Side-chain changes in a minibinder against a DUF4145 domain-containing protein

The target is a DUF4145 domain-containing protein from Pseudanabaena.

Target sequence: MATNLPVSHYREVAKNVAEHSGWRFLLITGEDATPIAEEDIPDHKLTQSQILHRKERIAKLISIGEHEAAFLSLWIFAEILMRRHARHKLIPIDRLPTILMINHLHDQLGISNHQFERAIALNEIRNRVAHGFPVKSIKLNDAIERLLNLVDEFISMQT

Starting binder sequence: QLVRYDPADRLIQVGDIRIRLNDDNQATVTQPDGTERTFRLYYPNALERIERAAREGRIQGVAVEDGNLFLYLLEPMQ

The structures and every effect on binding described here are computed predictions, not measurements.

The first variant carries E65V, and its predicted affinity is lower than that of the starting design. E65, in binder strand 6, packs on target V7 and hydrogen-bonds to its backbone. Valine cannot form that side-chain bond and touches target L61 instead. The binder also shifts, and its Y42 loses a hydrogen bond to target S73, so the cost may extend beyond the changed site. The starting design remains the current lead.

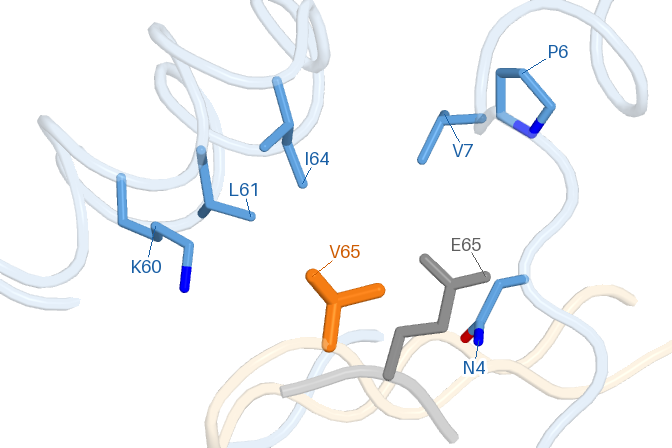
E65V near target V7, L61 and I64, with the old side chain in gray, the new one in orange and target residues in blue. The close-ups each come from a single predicted structure, whose polar contacts are dashed; the text goes by what most predictions agree on, which may be fewer bonds.

R40F and L41F, made together in strand 5, have a strongly negative predicted effect. In the lead, binder R40 forms a backbone hydrogen bond and a salt bridge with target E31, while L41 rests on target I28. The phenylalanines remove the charge and add bulk, but the variant has no reliable pose, and neither change can be singled out.

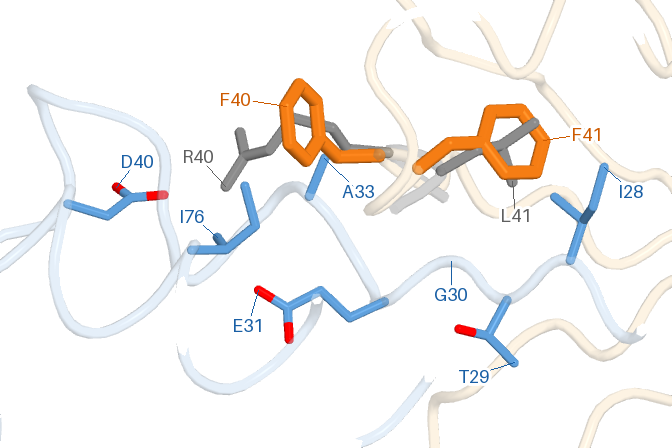
R40F and L41F beside target I28, T29, G30 and E31.

With P44A and Q78N, predicted affinity is higher. Binder P44, in the loop after strand 5, packs on target A130, but proline has no backbone NH to donate. Alanine keeps the packing, forms a backbone hydrogen bond with A130 and also touches target H131. At the binder's C-terminus, N78 gives up the contact Q78 had with target G132. The new bond is a plausible source of the gain, though the changes are not tested separately. Both are carried forward in the current lead.

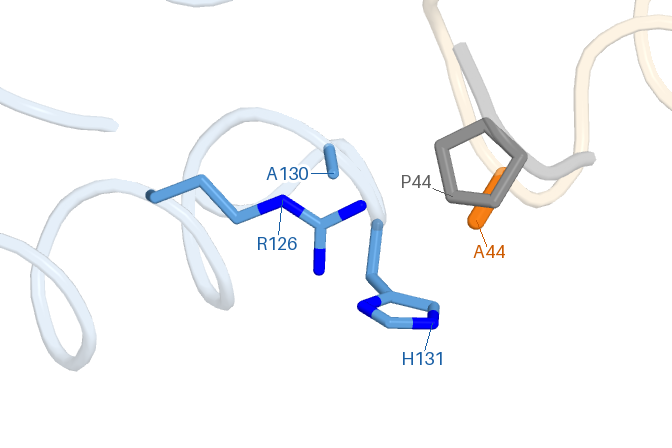
P44A next to target A130 and H131.

Combining V14T with Y43T lowers predicted affinity sharply. Binder V14, in strand 2, touches target T3. The loop residue Y43 does much more, packing against target L26, I28, L72, V129 and A130 and hydrogen-bonding to target E68. Threonine is probably too short to fill that site, although V14T may contribute and the variant yields no dependable structure.

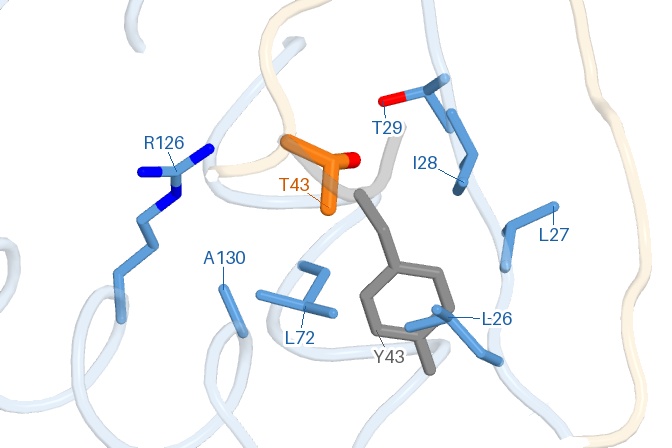
Y43T among target L26, I28, L72 and A130.

For R49Y with L74Y, the predicted effect is strongly negative. Binder R49, in helix 1, lies near the like-charged target R24, and L74, in strand 7, packs on target V17, W23 and F25. Tyrosine removes the apparent repulsion at one site but may fit the hydrophobic patch at the other less well than leucine. With no trustworthy pose, this remains conjecture.

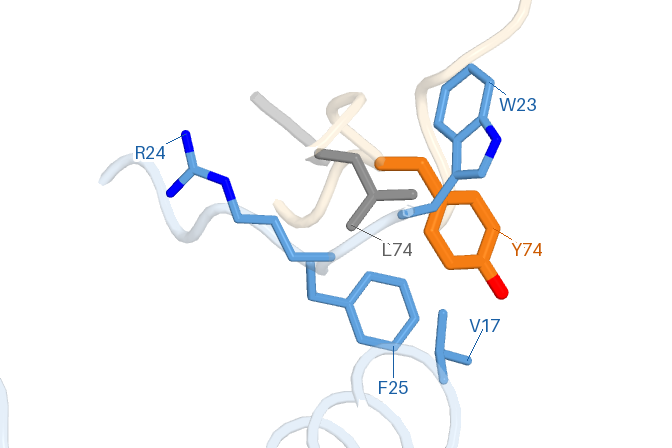
L74Y against target V17, W23 and F25.

The single change A46V gives much lower predicted affinity. A46, in binder helix 1, only grazes target I28, whereas valine packs against it. Binder Y43 meanwhile loses contact with target V129. The branched side chain may disturb the seating of the nearby loop, and it is also less suited to a helix than alanine. An added hydrophobic contact need not be an improvement.

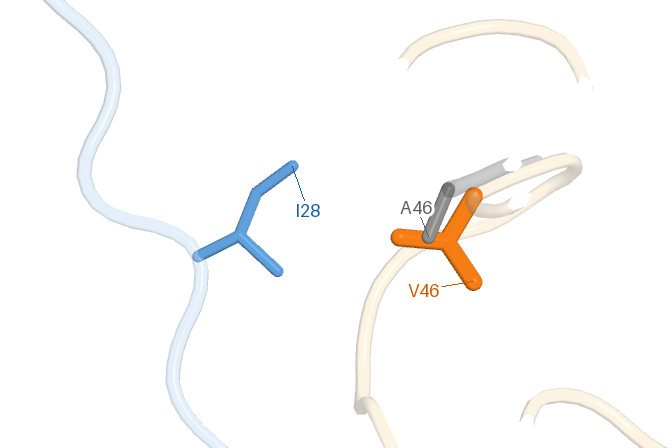
A46V beside target I28.

Predicted affinity falls steeply when A63I is paired with Y72H. In binder strand 6, A63 lies lightly against target L5 and V7, while isoleucine packs on target N4 and L5. In strand 7, histidine keeps the contacts of Y72 with target Y10 and L27 but loses target F25. Binder E65 also lets go of target V7. Either the smaller ring or the bulkier strand 6 residue could be responsible.

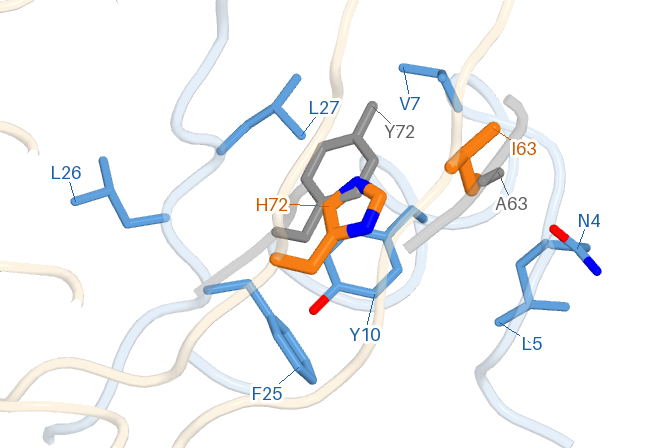
Y72H and A63I with target N4, L5, Y10, F25 and L27.

N45H and L73W together have a large negative predicted effect. The binder loop residue N45 packs on target H131 and hydrogen-bonds to its backbone, whereas histidine hardly reaches it. In strand 7, tryptophan retains the backbone bond of L73 to target L26 and its packing on L26 and I28. However, binder L41 leaves target I28, and Y42 loses hydrogen bonds to target R57 and S73. Crowding by the large ring and a weaker loop contact are both possible causes.

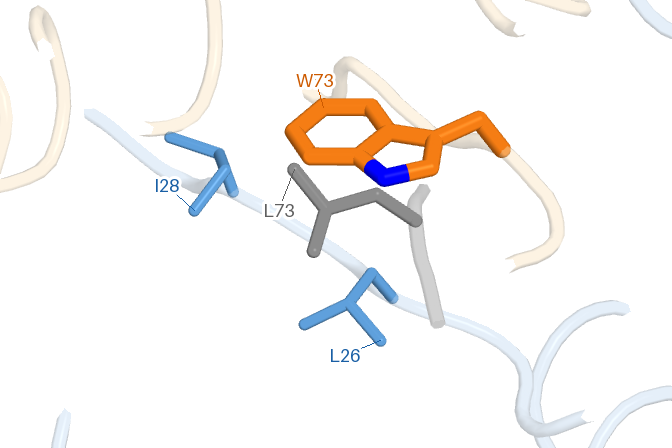
L73W over target L26 and I28.

With L41W alone, predicted affinity is far lower. The tryptophan in strand 5 keeps the leucine's contact with target I28 and adds target T29, but binder Y43 comes away from target L26 and I28. A large ring here seems to displace a more valuable neighbor, a reading also compatible with the earlier variant containing L41F.

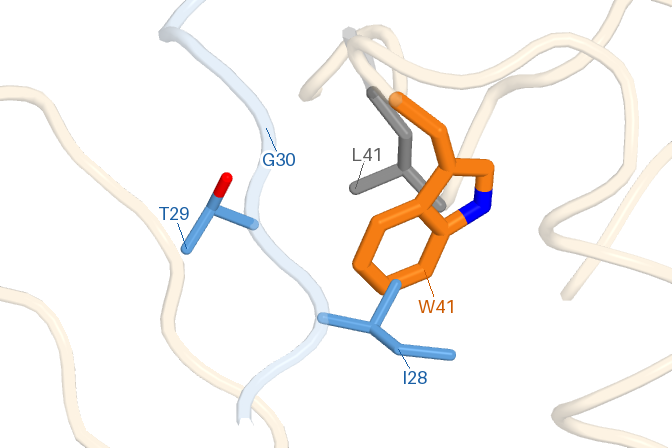
L41W near target I28, T29 and G30.

The predicted effect of V62A is strongly negative. V62, in binder strand 6, makes only glancing contact with target T3, N4 and Y10, and alanine forms a backbone hydrogen bond to N4. Elsewhere, binder L41 loses target I28 and E65 loses its bond to target V7. The local contacts do not explain the drop, but valine favors strands and may support the binder's own sheet.

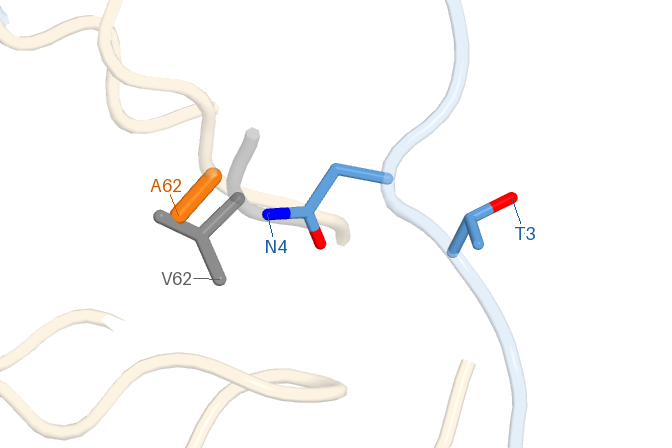
V62A beside target T3 and N4.

L74P leaves predicted affinity much lower. Binder L74 covers target V17, W23 and F25 from a stretch of strand 7 whose backbone pairs with the target's strand. Proline shortens the side chain, removes a backbone NH and restricts the chain's geometry. No credible pose emerges, so disruption of the strand is only an inference.

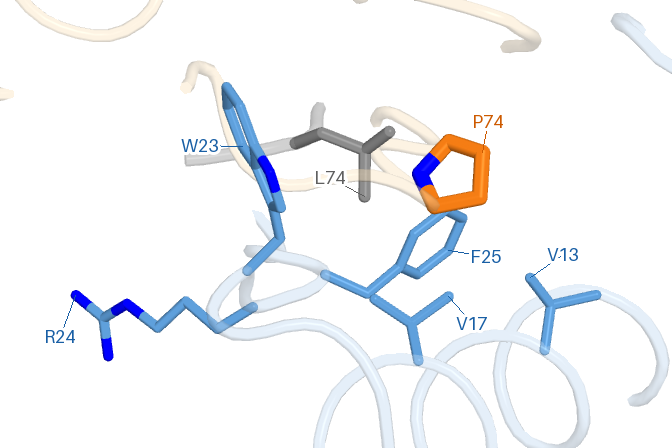
L74P near target V17, W23 and F25, with the variant laid onto the earlier design's pose.

Changing both E75S and M77S has a large negative predicted effect. At the end of binder strand 7, E75 forms a salt bridge with target R24 and packs on target L26, while M77, just beyond it, lies across target G22, W23 and R24. The serines preserve the backbone bonds, and S77 adds hydrogen bonds to the backbone of target G22 and W23. These apparently cannot replace the salt bridge and most of the packing, though each change's share is unknown.

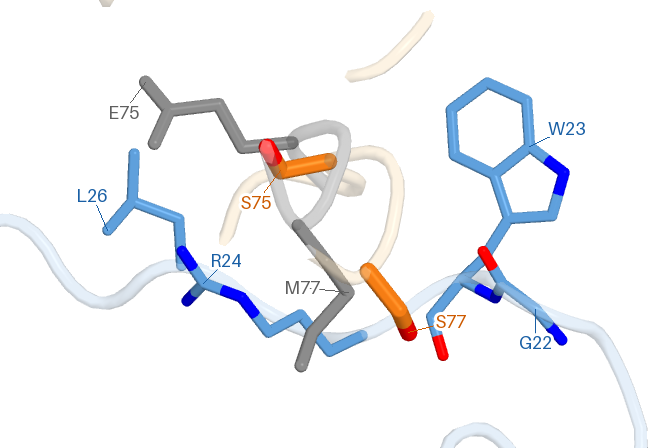
M77S and E75S beside target G22, W23, R24 and L26, with the old binder laid onto the new pose.

R37D brings a steep fall in predicted affinity. R37, in binder strand 5, forms a salt bridge with target D32 in the starting design but only brushes it in the current lead. The variant cannot be placed with confidence. Repulsion between the new aspartate and this acidic part of the target is a reasonable explanation, since charges act beyond the range of direct contact.

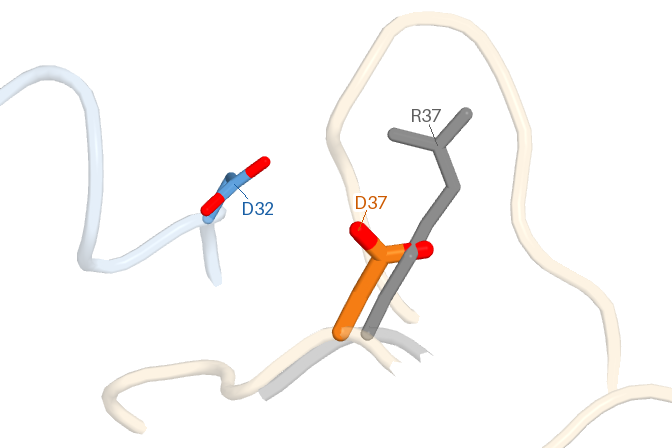
R37D opposite target D32.

Next comes Y72F, whose predicted effect is strongly negative. Phenylalanine in strand 7 packs on target Y10, F25 and L27, just as tyrosine does. Farther away, binder L41 loses target I28 and Y43 loses target L26. The missing hydroxyl may help position the binder, but the ring's own contacts do not account for the result.

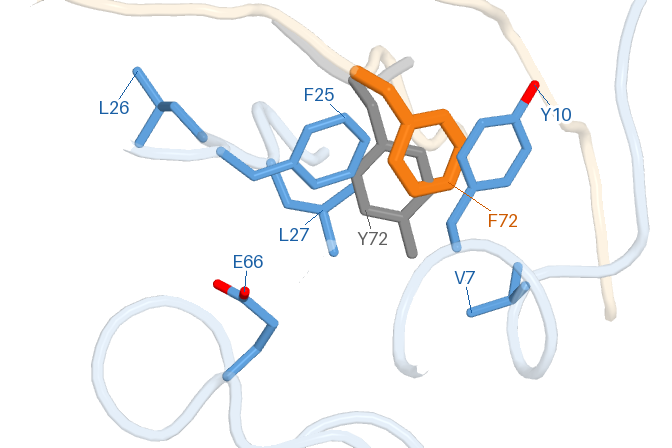
Y72F among target Y10, F25, L27 and E66.

With G61F, the predicted effect is positive. G61, in binder strand 6, scarcely contacts target T3 and Y10, while phenylalanine packs on Y10. Binder Y72 now touches target L26 and hydrogen-bonds to target E66, and binder T38 gains a bond to target T34. The new aromatic packing, perhaps helped by a stiffer strand, seems to outweigh the loss of the binder E65 bond to target V7 and the E75 salt bridge with target R24. G61F joins P44A and Q78N in the current lead.

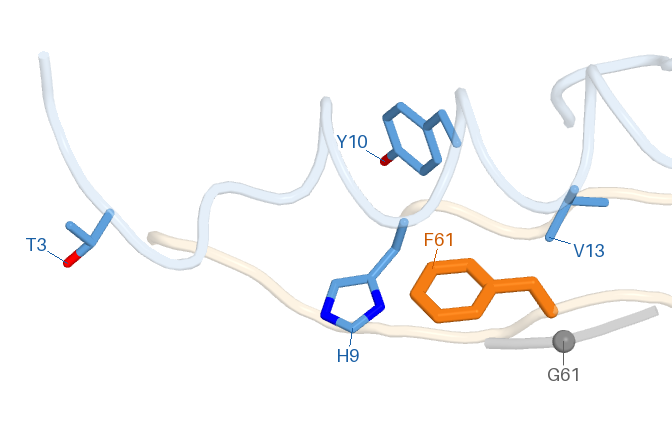
G61F beside target H9, Y10 and V13.

When L74P is made in this new background, predicted affinity is far lower. This time a pose is available. Proline still touches target W23 and F25 but no longer reaches V17, and binder Y72 and L73 both stop packing on target L26, although E75 regains its salt bridge with target R24. This supports the idea that proline both underfills the patch and distorts the strand.

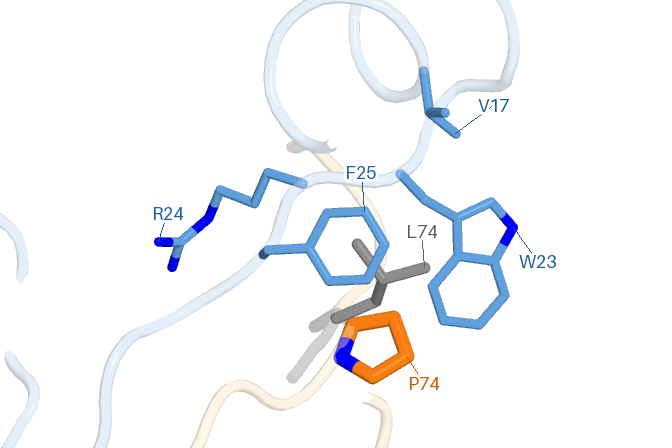
L74P against target V17, W23 and F25.

L71I combined with Y72F has a strongly negative predicted effect. In strand 7, isoleucine keeps the backbone bond to target I28 but loses the leucine's packing on it. Phenylalanine cannot hydrogen-bond to target E66, and it trades contacts with target L26 and E66 for V7 and R11. Y72F was already costly alone in the previous lead, so the role of L71I is uncertain.

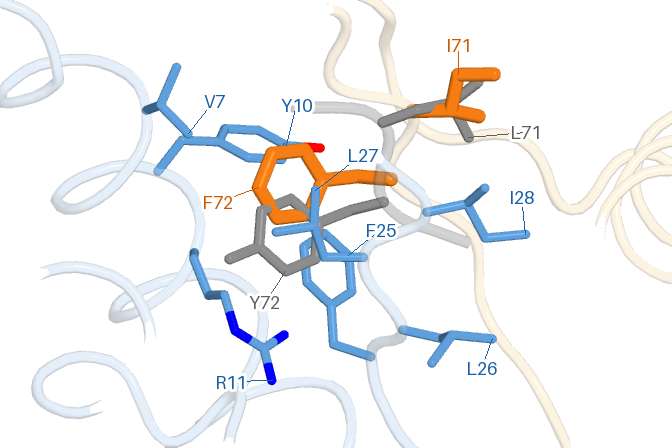
Y72F and L71I with target V7, R11, F25, L27 and I28.

For Y43S with Q60R, predicted affinity is much lower. Serine hydrogen-bonds to the backbone of target A130 but gives up the tyrosine's broad hydrophobic packing and its bond to target E68. In strand 6, arginine keeps the contact of Q60 with target F25 and adds a backbone bond to target Y10. Loss of the ring is the likelier cause, consistent with the Y43T variant, although neither isolates it.

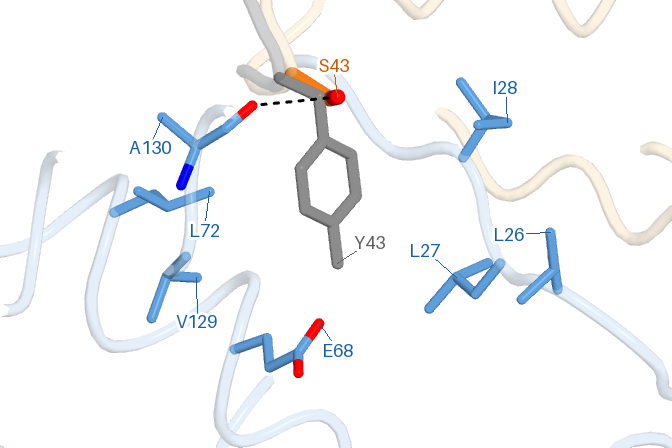
Y43S among target L26, I28, E68, L72, V129 and A130.

The change R49P has a large negative predicted effect. It removes the positive charge near target R24 and adds packing on target I28, both seemingly favorable. The contacts therefore do not explain the outcome; proline may instead distort binder helix 1.

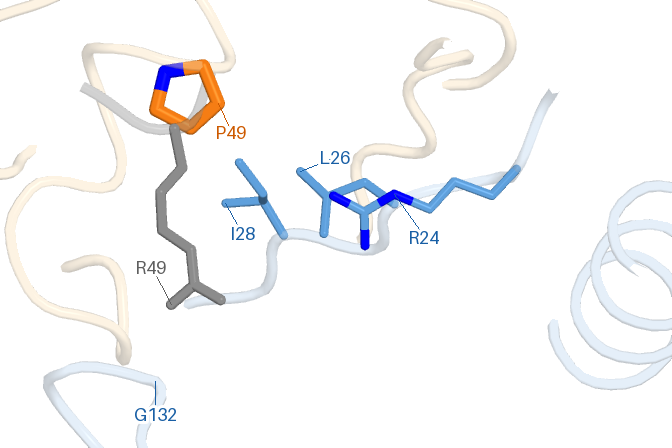
R49P near target R24, L26 and I28.

The best design overall carries P44A, G61F and Q78N, and its predicted affinity is far higher than that of the starting design.

Final binder sequence: QLVRYDPADRLIQVGDIRIRLNDDNQATVTQPDGTERTFRLYYANALERIERAAREGRIQFVAVEDGNLFLYLLEPMN

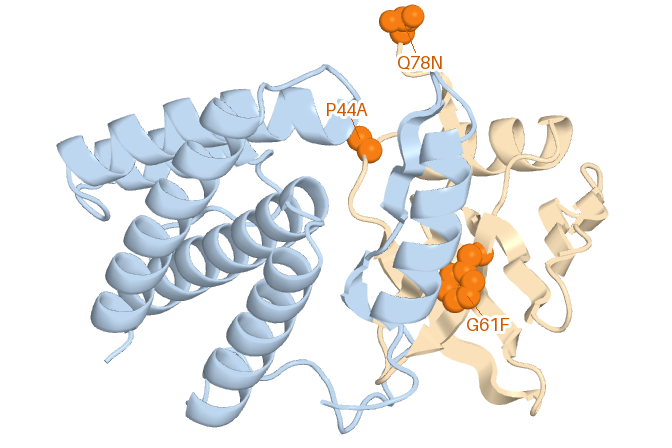
The whole final complex, with the target in pale blue, the binder in pale orange and the side chains that differ from the start as orange spheres.

The predictions favor a binder that pairs its backbone with the target from G22 to T34, through binder L71, L73, E75 and M77 along one stretch and T38, R40 and Y42 along the next. Over this framework, they favor leucine-sized side chains at binder 41, 71 and 73 against target I28, leucine at 74 on target V17, W23 and F25, and long side chains at 75 and 77, though several of these were tested only in pairs.

Aromatic residues carry much of the remaining predicted interface. Binder Y42 and Y43 cover the region around target L72, with hydrogen bonds to target S73 and E68. Binder Y72 spans target F25 to L27 and offers its hydroxyl to target E66, while F61 packs on target Y10. The predictions also favor a residue at 44 that can bond to the backbone of target A130, a small one at 46, valine at 62 and arginine at 37 facing target D32. They disfavor proline at 49 or 74, an acid at 37, replacement of the tyrosines at 43 and 72, and added bulk at 41 or 46, where a new contact comes at the expense of existing ones.